Researcher: The target is a bacterial DUF4258 domain-containing protein.

Target sequence: MTVKVHPHARERMRERGASENQVMKTVETGERFPAKFGRSGFRRNFVFDGVWRGKEYKTKQIEVYGVEEAANFIVISVVVKYF

Starting minibinder: QQQQEEEEEEEKEEAEQEMFLAMYVLEKAQAGSVSYKREYKELAKNADEIISVFEKYGEYRNAELFKKIMKKAKELAKQQ

In silico complex, binder last:
Amino acid sequence: MTVKVHPHARERMRERGASENQVMKTVETGERFPAKFGRSGFRRNFVFDGVWRGKEYKTKQIEVYGVEEAANFIVISVVVKYF
Amino acid sequence: QQQQEEEEEEEKEEAEQEMFLAMYVLEKAQAGSVSYKREYKELAKNADEIISVFEKYGEYRNAELFKKIMKKAKELAKQQ
């Protein structure tokens, strides 16, 4: 399965501090989970130990949403949570 | 109250994800693909709920944009 990132998912990644490598790892090695509206997503935690918008956090969690299309997974949106 | 704010943010993000999916569906329909029809049906099934989430949070531009996207996709599906 080939992972492709749609342009506005790339914009979300930039806005929320997700790298392409982190998104790829989330789809390839993350936990698949059922999301709202009958969707499936992928979720993975990463060690952060850093500062985001002036506050310290230990963990960055990335959730990736998209559409399976033939042999491709098209990343439509990315959610990033810090804690 | 903290838990309430987190639930609201998640709900808004989920609706926004559906709007971006709708944009993708329209893109495929305009390109002449037929692969979008399964995703169009799921979006249409949930459309009222998606719109109502946007309106609940005062995101009226998103609600109107989503409606226009779905109307256009429906028109293209009828032509194909």

Modeller: All structures and effects on binding here are computed predictions, not measurements.

Researcher: Binder Asn46 rests against target Phe37. What does Asn46Tyr do?

Modeller: Predicted affinity holds about level, so the starting design remains the current lead. Tyrosine keeps that contact and reaches target Gly38, while binder Phe20 leaves target Arg12.

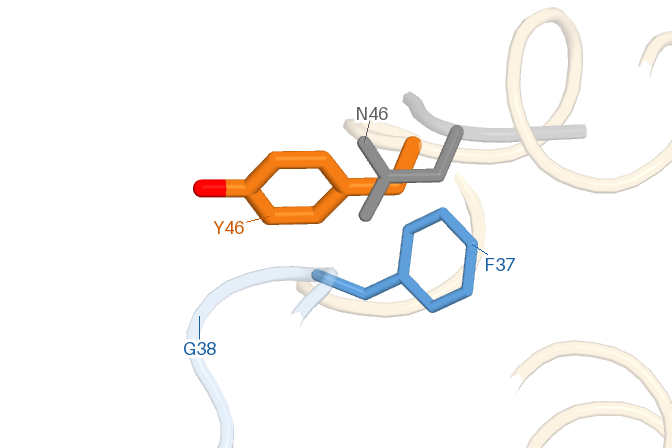
Asn46Tyr near target Phe37 and Gly38, with the old side chain gray, the new orange and target residues blue. Here and below, any dashes link polar atoms that lie close in one sampled model; a bond that most other predictions lack is treated as absent in the text.

Researcher: And Gln17Val, Leu21Ile and Glu49Leu? Gln17 meets target Tyr65 and Ser77, Leu21 grazes target Arg39, Val67 and Ile76, and Glu49 contacts target Lys36 and Phe37.

Modeller: The variant scores below the current lead and cannot be placed reliably. Losing glutamine's amide or the salt bridge to target Lys36 may contribute.

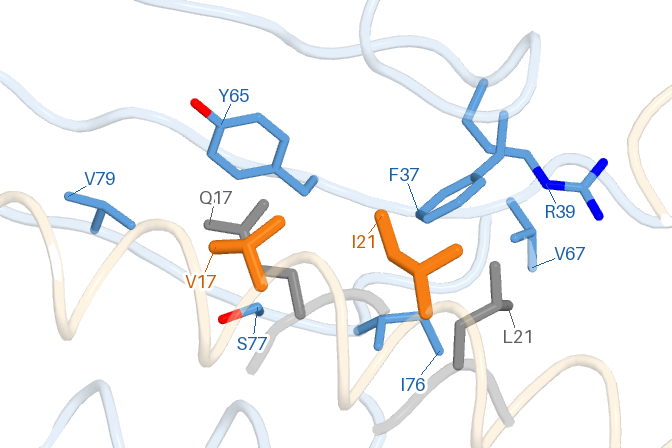
Gln17Val and Leu21Ile near target Arg39, Tyr65, Val67 and Ser77.

Researcher: What about Asn46Val, again beside target Phe37?

Modeller: Computed binding is essentially unchanged, and the mutation is not kept. Valine still touches the ring, as asparagine and tyrosine do, suggesting a tolerant position.

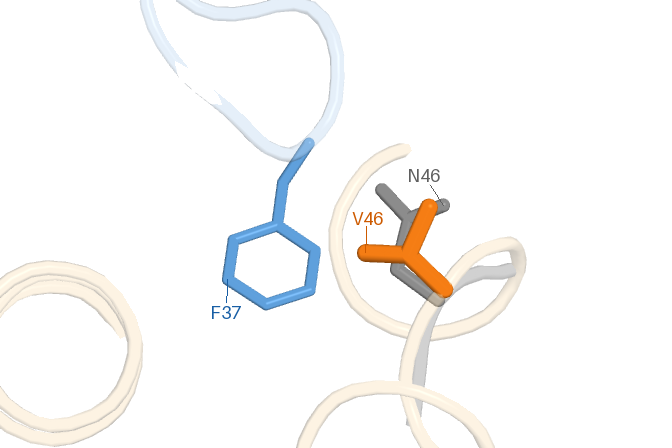
Asn46Val beside target Phe37.

Researcher: Take Glu10Arg, Glu13Gln, Tyr24Leu and Asn46Glu. The original glutamates pair with target Lys81 and Arg16, Tyr24 hydrogen-bonds to target Glu69, and Asn46 touches target Phe37.

Modeller: Predicted affinity falls, with no dependable pose. Removing two acids and a hydroxyl plausibly costs polar contacts, but the effects are inseparable.

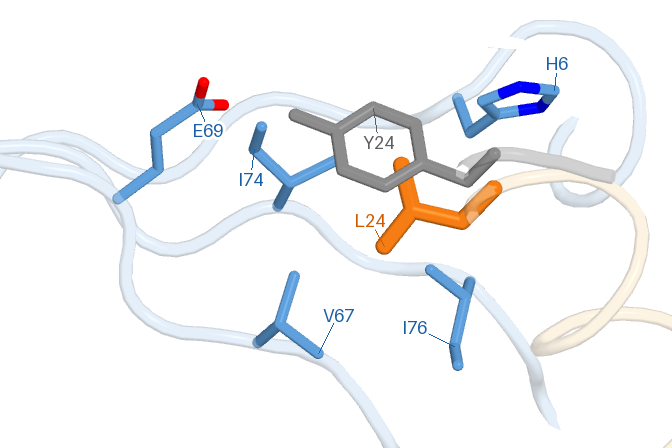
Tyr24Leu near target His6, Glu69, Ile74 and Ile76.

Researcher: Binder Glu39 forms a salt bridge with target Arg39 and touches target Val67. How does Glu39Phe fare?

Modeller: It outperforms the start in silico and becomes the current lead. The bridge goes, but the ring stays against target Val67, whose nonpolar surface probably suits it better than a carboxylate.

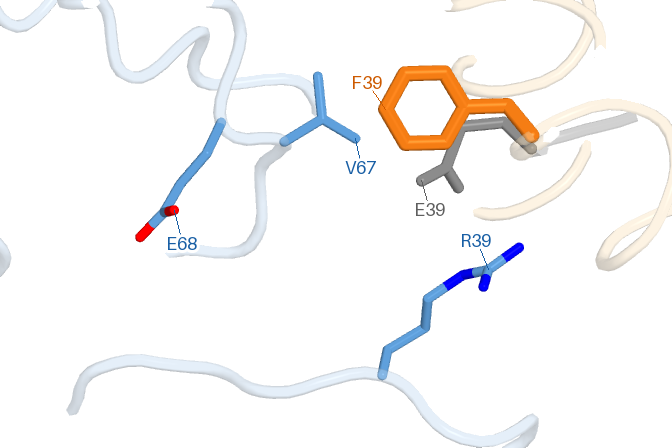
Glu39Phe near target Arg39, Val67 and Glu68.

Researcher: What of Phe20Leu, Ala22Ser and Val53Ile? Only Phe20 has a steady partner, target His8.

Modeller: Computed binding goes down. With the placement uncertain, contacts cannot explain why, though serine favors helices less than alanine does.

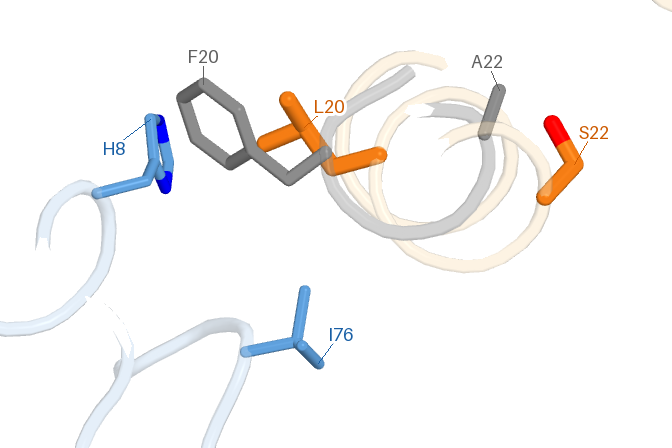
Phe20Leu and Ala22Ser with target His8 and Ile76.

Researcher: And Glu16Asp, Glu18Ala and Ser33Lys? Glu18 touches target Phe37 and pairs with target Arg39; the others currently lack steady partners.

Modeller: Predicted affinity rises, and all three carry forward. Asp16 pairs with target Arg12, Ala18 retains target Phe37, and Lys33 stays free. Binder Gln17 now hydrogen-bonds to target Arg39, so trimming residue 18 may let that arginine change partners.

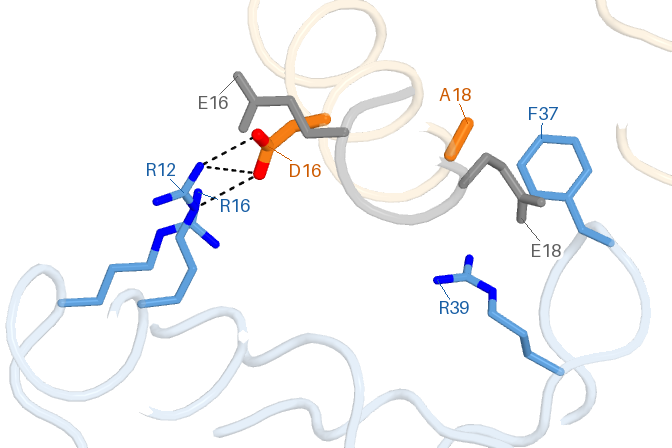
Glu18Ala and Glu16Asp near target Arg12, Arg16, Phe37 and Arg39.

Researcher: Consider Asp16Glu, Ala18Glu, Phe39His and Met70Leu. Asp16 and Ala18 have those contacts, Phe39 lies against target Gly38 and Val67, and Met70 has no steady partner.

Modeller: This scores far below the current lead, without a trustworthy pose. It reverses two recent mutations and puts a more polar ring at binder position 39; either could hurt.

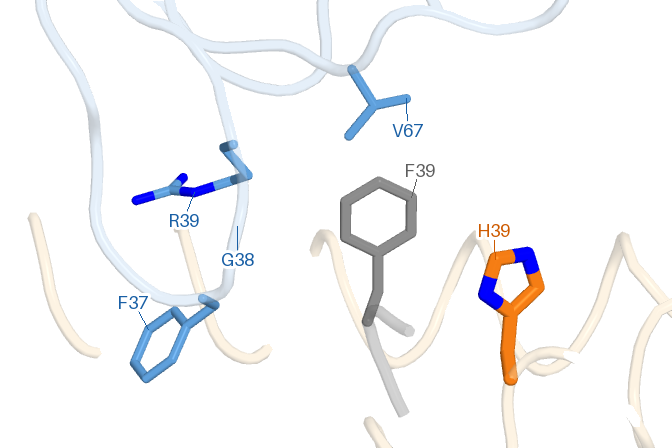
Phe39His, overlaid on the earlier design's pose, near target Gly38 and Val67.

Researcher: How about Lys28Leu, Ser52Gly and Glu64Ala? Only Lys28 engages, through a salt bridge to target Glu69.

Modeller: The variant underperforms in silico. Leu28 merely brushes that glutamate, and the others remain unengaged. The lost bridge or a helix loosened by glycine could be responsible.

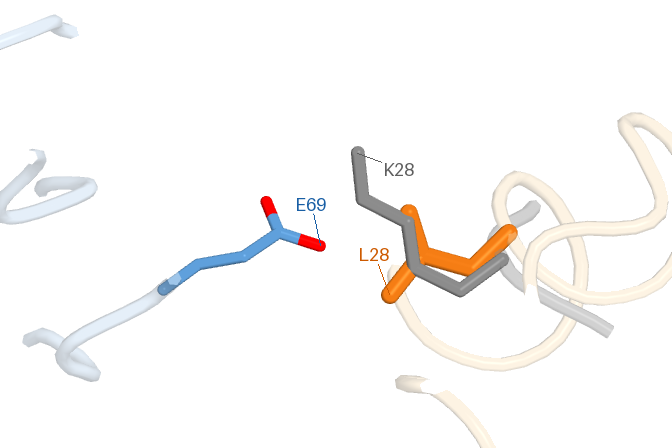
Lys28Leu beside target Glu69.

Researcher: And Glu13Gln, Tyr24His and Leu43Tyr? Glu13 contacts target Arg16 and Val79, Tyr24 meets target Val67, Ile76 and Glu69, and Leu43 touches target Phe37.

Modeller: Predicted affinity falls sharply, and no reliable placement emerges. Both variants altering binder positions 13 and 24 together lose ground, suggesting that the acid, the tyrosine or both matter.

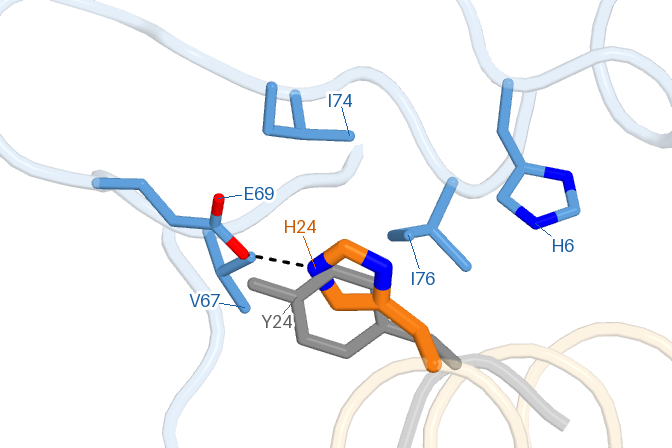
Tyr24His near target Val67, Glu69 and Ile76.

Researcher: What happens with Glu13Ile, Gln17Ile, Leu21Gln and Arg38Asn? Glu13 pairs with target Arg16, Gln17 hydrogen-bonds to target Arg39, Leu21 touches target Phe37 and Arg39, and Arg38 bonds to target Gly38's backbone.

Modeller: Computed binding goes down steeply. The isoleucines preserve packing but lose the salt bridge and hydrogen bond, and Asn38 disengages. Gln21 gains hydrogen bonds to target Arg39 and the Phe37 backbone, apparently too little compensation.

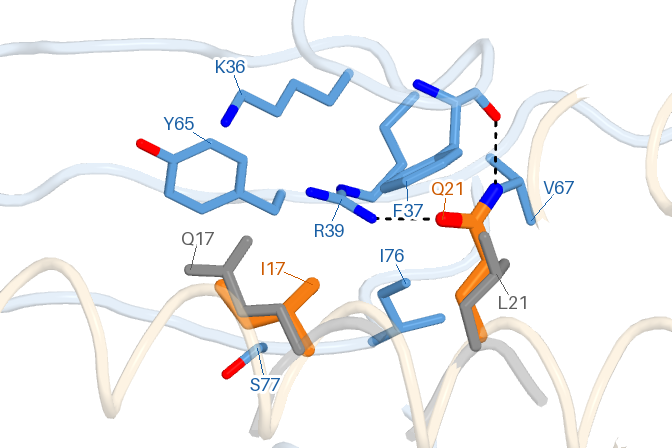
Leu21Gln and Gln17Ile near target Phe37, Arg39, Tyr65 and Ser77.

Researcher: Take Glu14Asp, Phe20Leu, Lys28Leu and Leu76Phe. Glu14 pairs with target Lys36, Phe20 meets target His8 and Arg12, Lys28 pairs with target Glu69, and Leu76 lacks steady contact.

Modeller: Together they are expected to enhance affinity, and all join the current lead. Asp14 switches to target Arg39, Leu20 nestles against target His8 and Ile76, Leu28 leans on target Glu69, and Phe76 stays unengaged. The shorter acid may suit its new partner. Both leucines also appear in losing variants, so a group's result cannot judge each member.

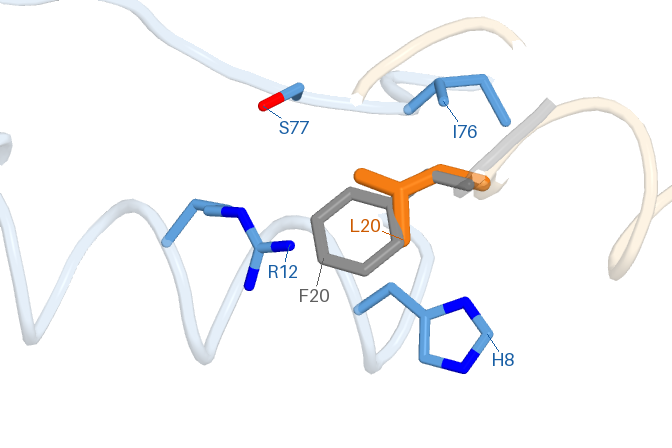
Phe20Leu near target His8, Arg12 and Ile76.

Researcher: Binder Glu42 lies against target Phe37 and Gly38. What does Glu42Val give?

Modeller: It scores above the current lead and is kept. Valine touches only target Phe37, whose ring probably prefers a nonpolar neighbor. Binder Tyr24 also gains a hydrogen bond to target Glu69.

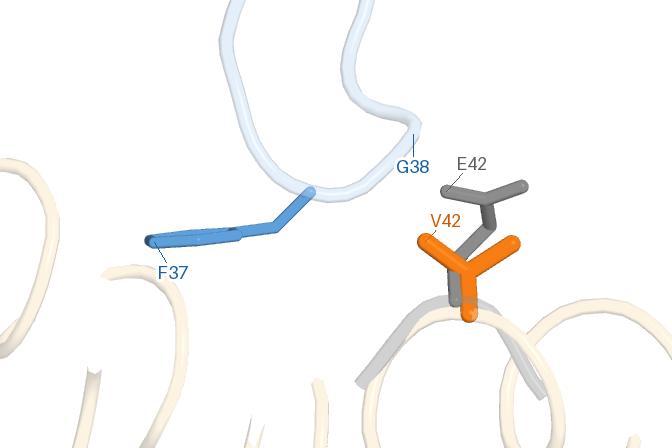
Glu42Val beside target Phe37 and Gly38.

Researcher: And Asp16Trp, Gln17Glu, Val42Ile and Ile50Trp? Asp16 pairs with target Arg12, Gln17 meets target Arg39, Tyr65 and Ser77, and the other two touch target Phe37.

Modeller: The variant underperforms by a wide margin in silico. The binder shifts: Trp16 meets target His8, Glu17 bonds to target His8, Ser77 and Arg39, Ile42 moves to target Val67, and Trp50 keeps target Phe37. Binder Glu13 trades target Arg16 and Val79 for Arg12. The bulky tryptophans may force a poorer fit.

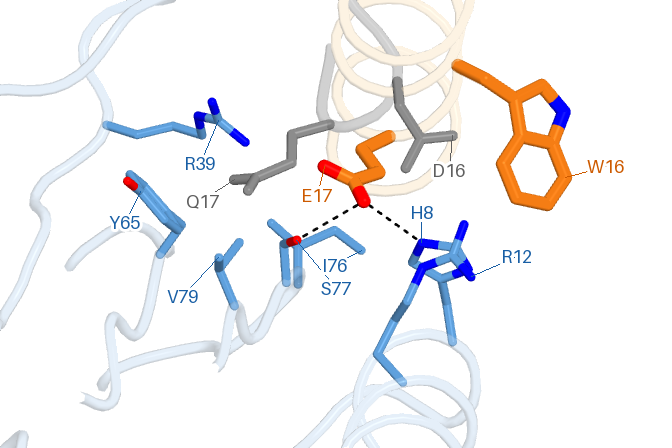
Gln17Glu and Asp16Trp near target His8, Arg12, Arg39 and Ser77.

Researcher: Binder Leu21 now sits against target Val67. What about Leu21Arg?

Modeller: That alone is expected to reduce affinity greatly, leaving the pose unresolved. A long, positive side chain probably fits poorly on a nonpolar patch near target Arg39.

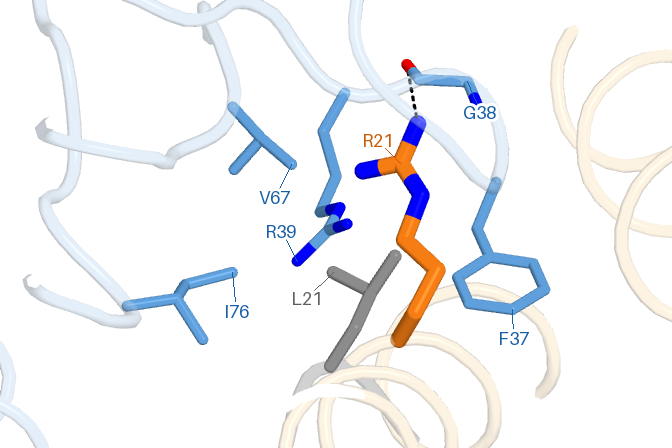
Leu21Arg near target Arg39, Val67 and Ile76.

Researcher: How do Gln1Asn, Lys37Ile and Val53Ile fare? None of these binder residues steadily contacts the target.

Modeller: Computed binding goes up, and all three stay. Ile53 grazes target Phe37, which binder Asp14 now touches too; the other two remain unengaged. These small changes do not clearly explain the gain.

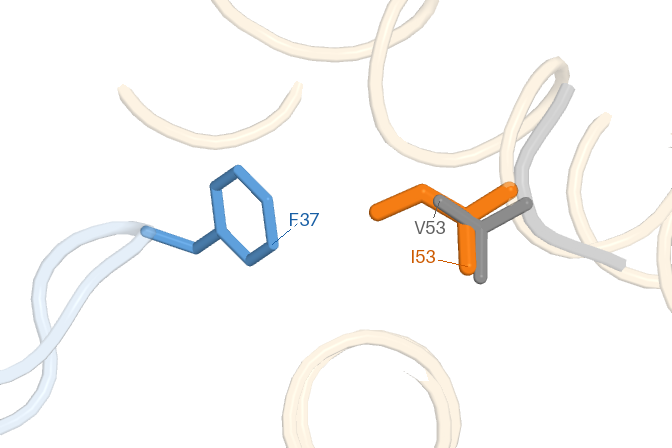
Val53Ile beside target Phe37.

Researcher: Binder Glu27 hydrogen-bonds to target His6. What does Glu27Ala do?

Modeller: Predicted affinity falls, so glutamate stays. Alanine makes no lasting contact, suggesting that the hydrogen bond contributes.

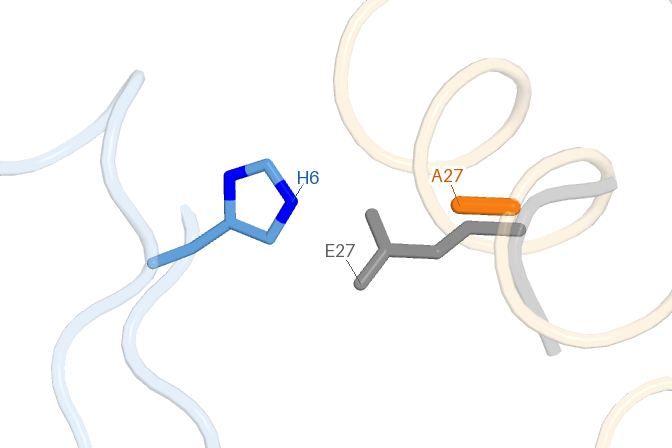
Glu27Ala beside target His6.

Researcher: Which design comes out best overall?

Modeller: The current lead, which scores far above the start and has a confidently predicted interface. It carries Gln1Asn, Glu14Asp, Glu16Asp, Glu18Ala, Phe20Leu, Lys28Leu, Ser33Lys, Lys37Ile, Glu39Phe, Glu42Val, Val53Ile and Leu76Phe.

Final sequence: NQQQEEEEEEEKEDADQAMLLAMYVLELAQAGKVSYIRFYKVLAKNADEIISIFEKYGEYRNAELFKKIMKKAKEFAKQQ

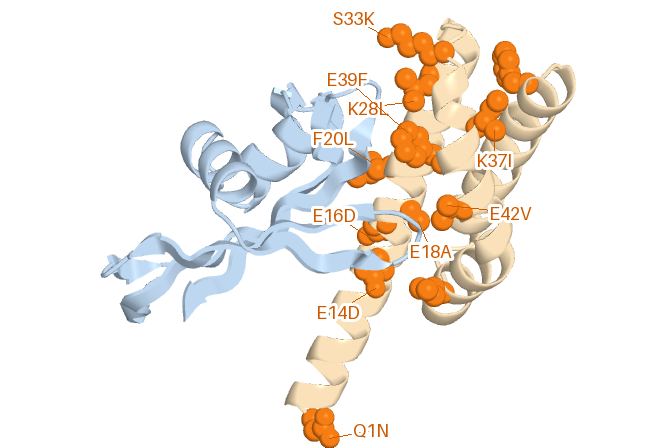
The final complex, with the target pale blue, the binder pale orange and side chains differing from the start as orange spheres.

Researcher: What does this target want from a binder?

Modeller: The predictions favor two helices combining nonpolar packing with specific polar contacts. Single mutations give the clearest support: Leu21 and Phe39 against target Val67, Val42 against target Phe37, and Glu27 hydrogen-bonding to target His6. Binder Ala18, Ile50 and the tolerant position 46 also surround target Phe37.

Combined mutations suggest, less firmly, acids at binder positions 13 and 14 for target Arg16 and Arg39, glutamine at 17 for target Arg39, and tyrosine at 24 against target His6, Val67 and Ile74. The predictions disfavor arginine at binder position 21, alanine at 27, stripping several polar contacts at once, and possibly tryptophans at 16 and 50.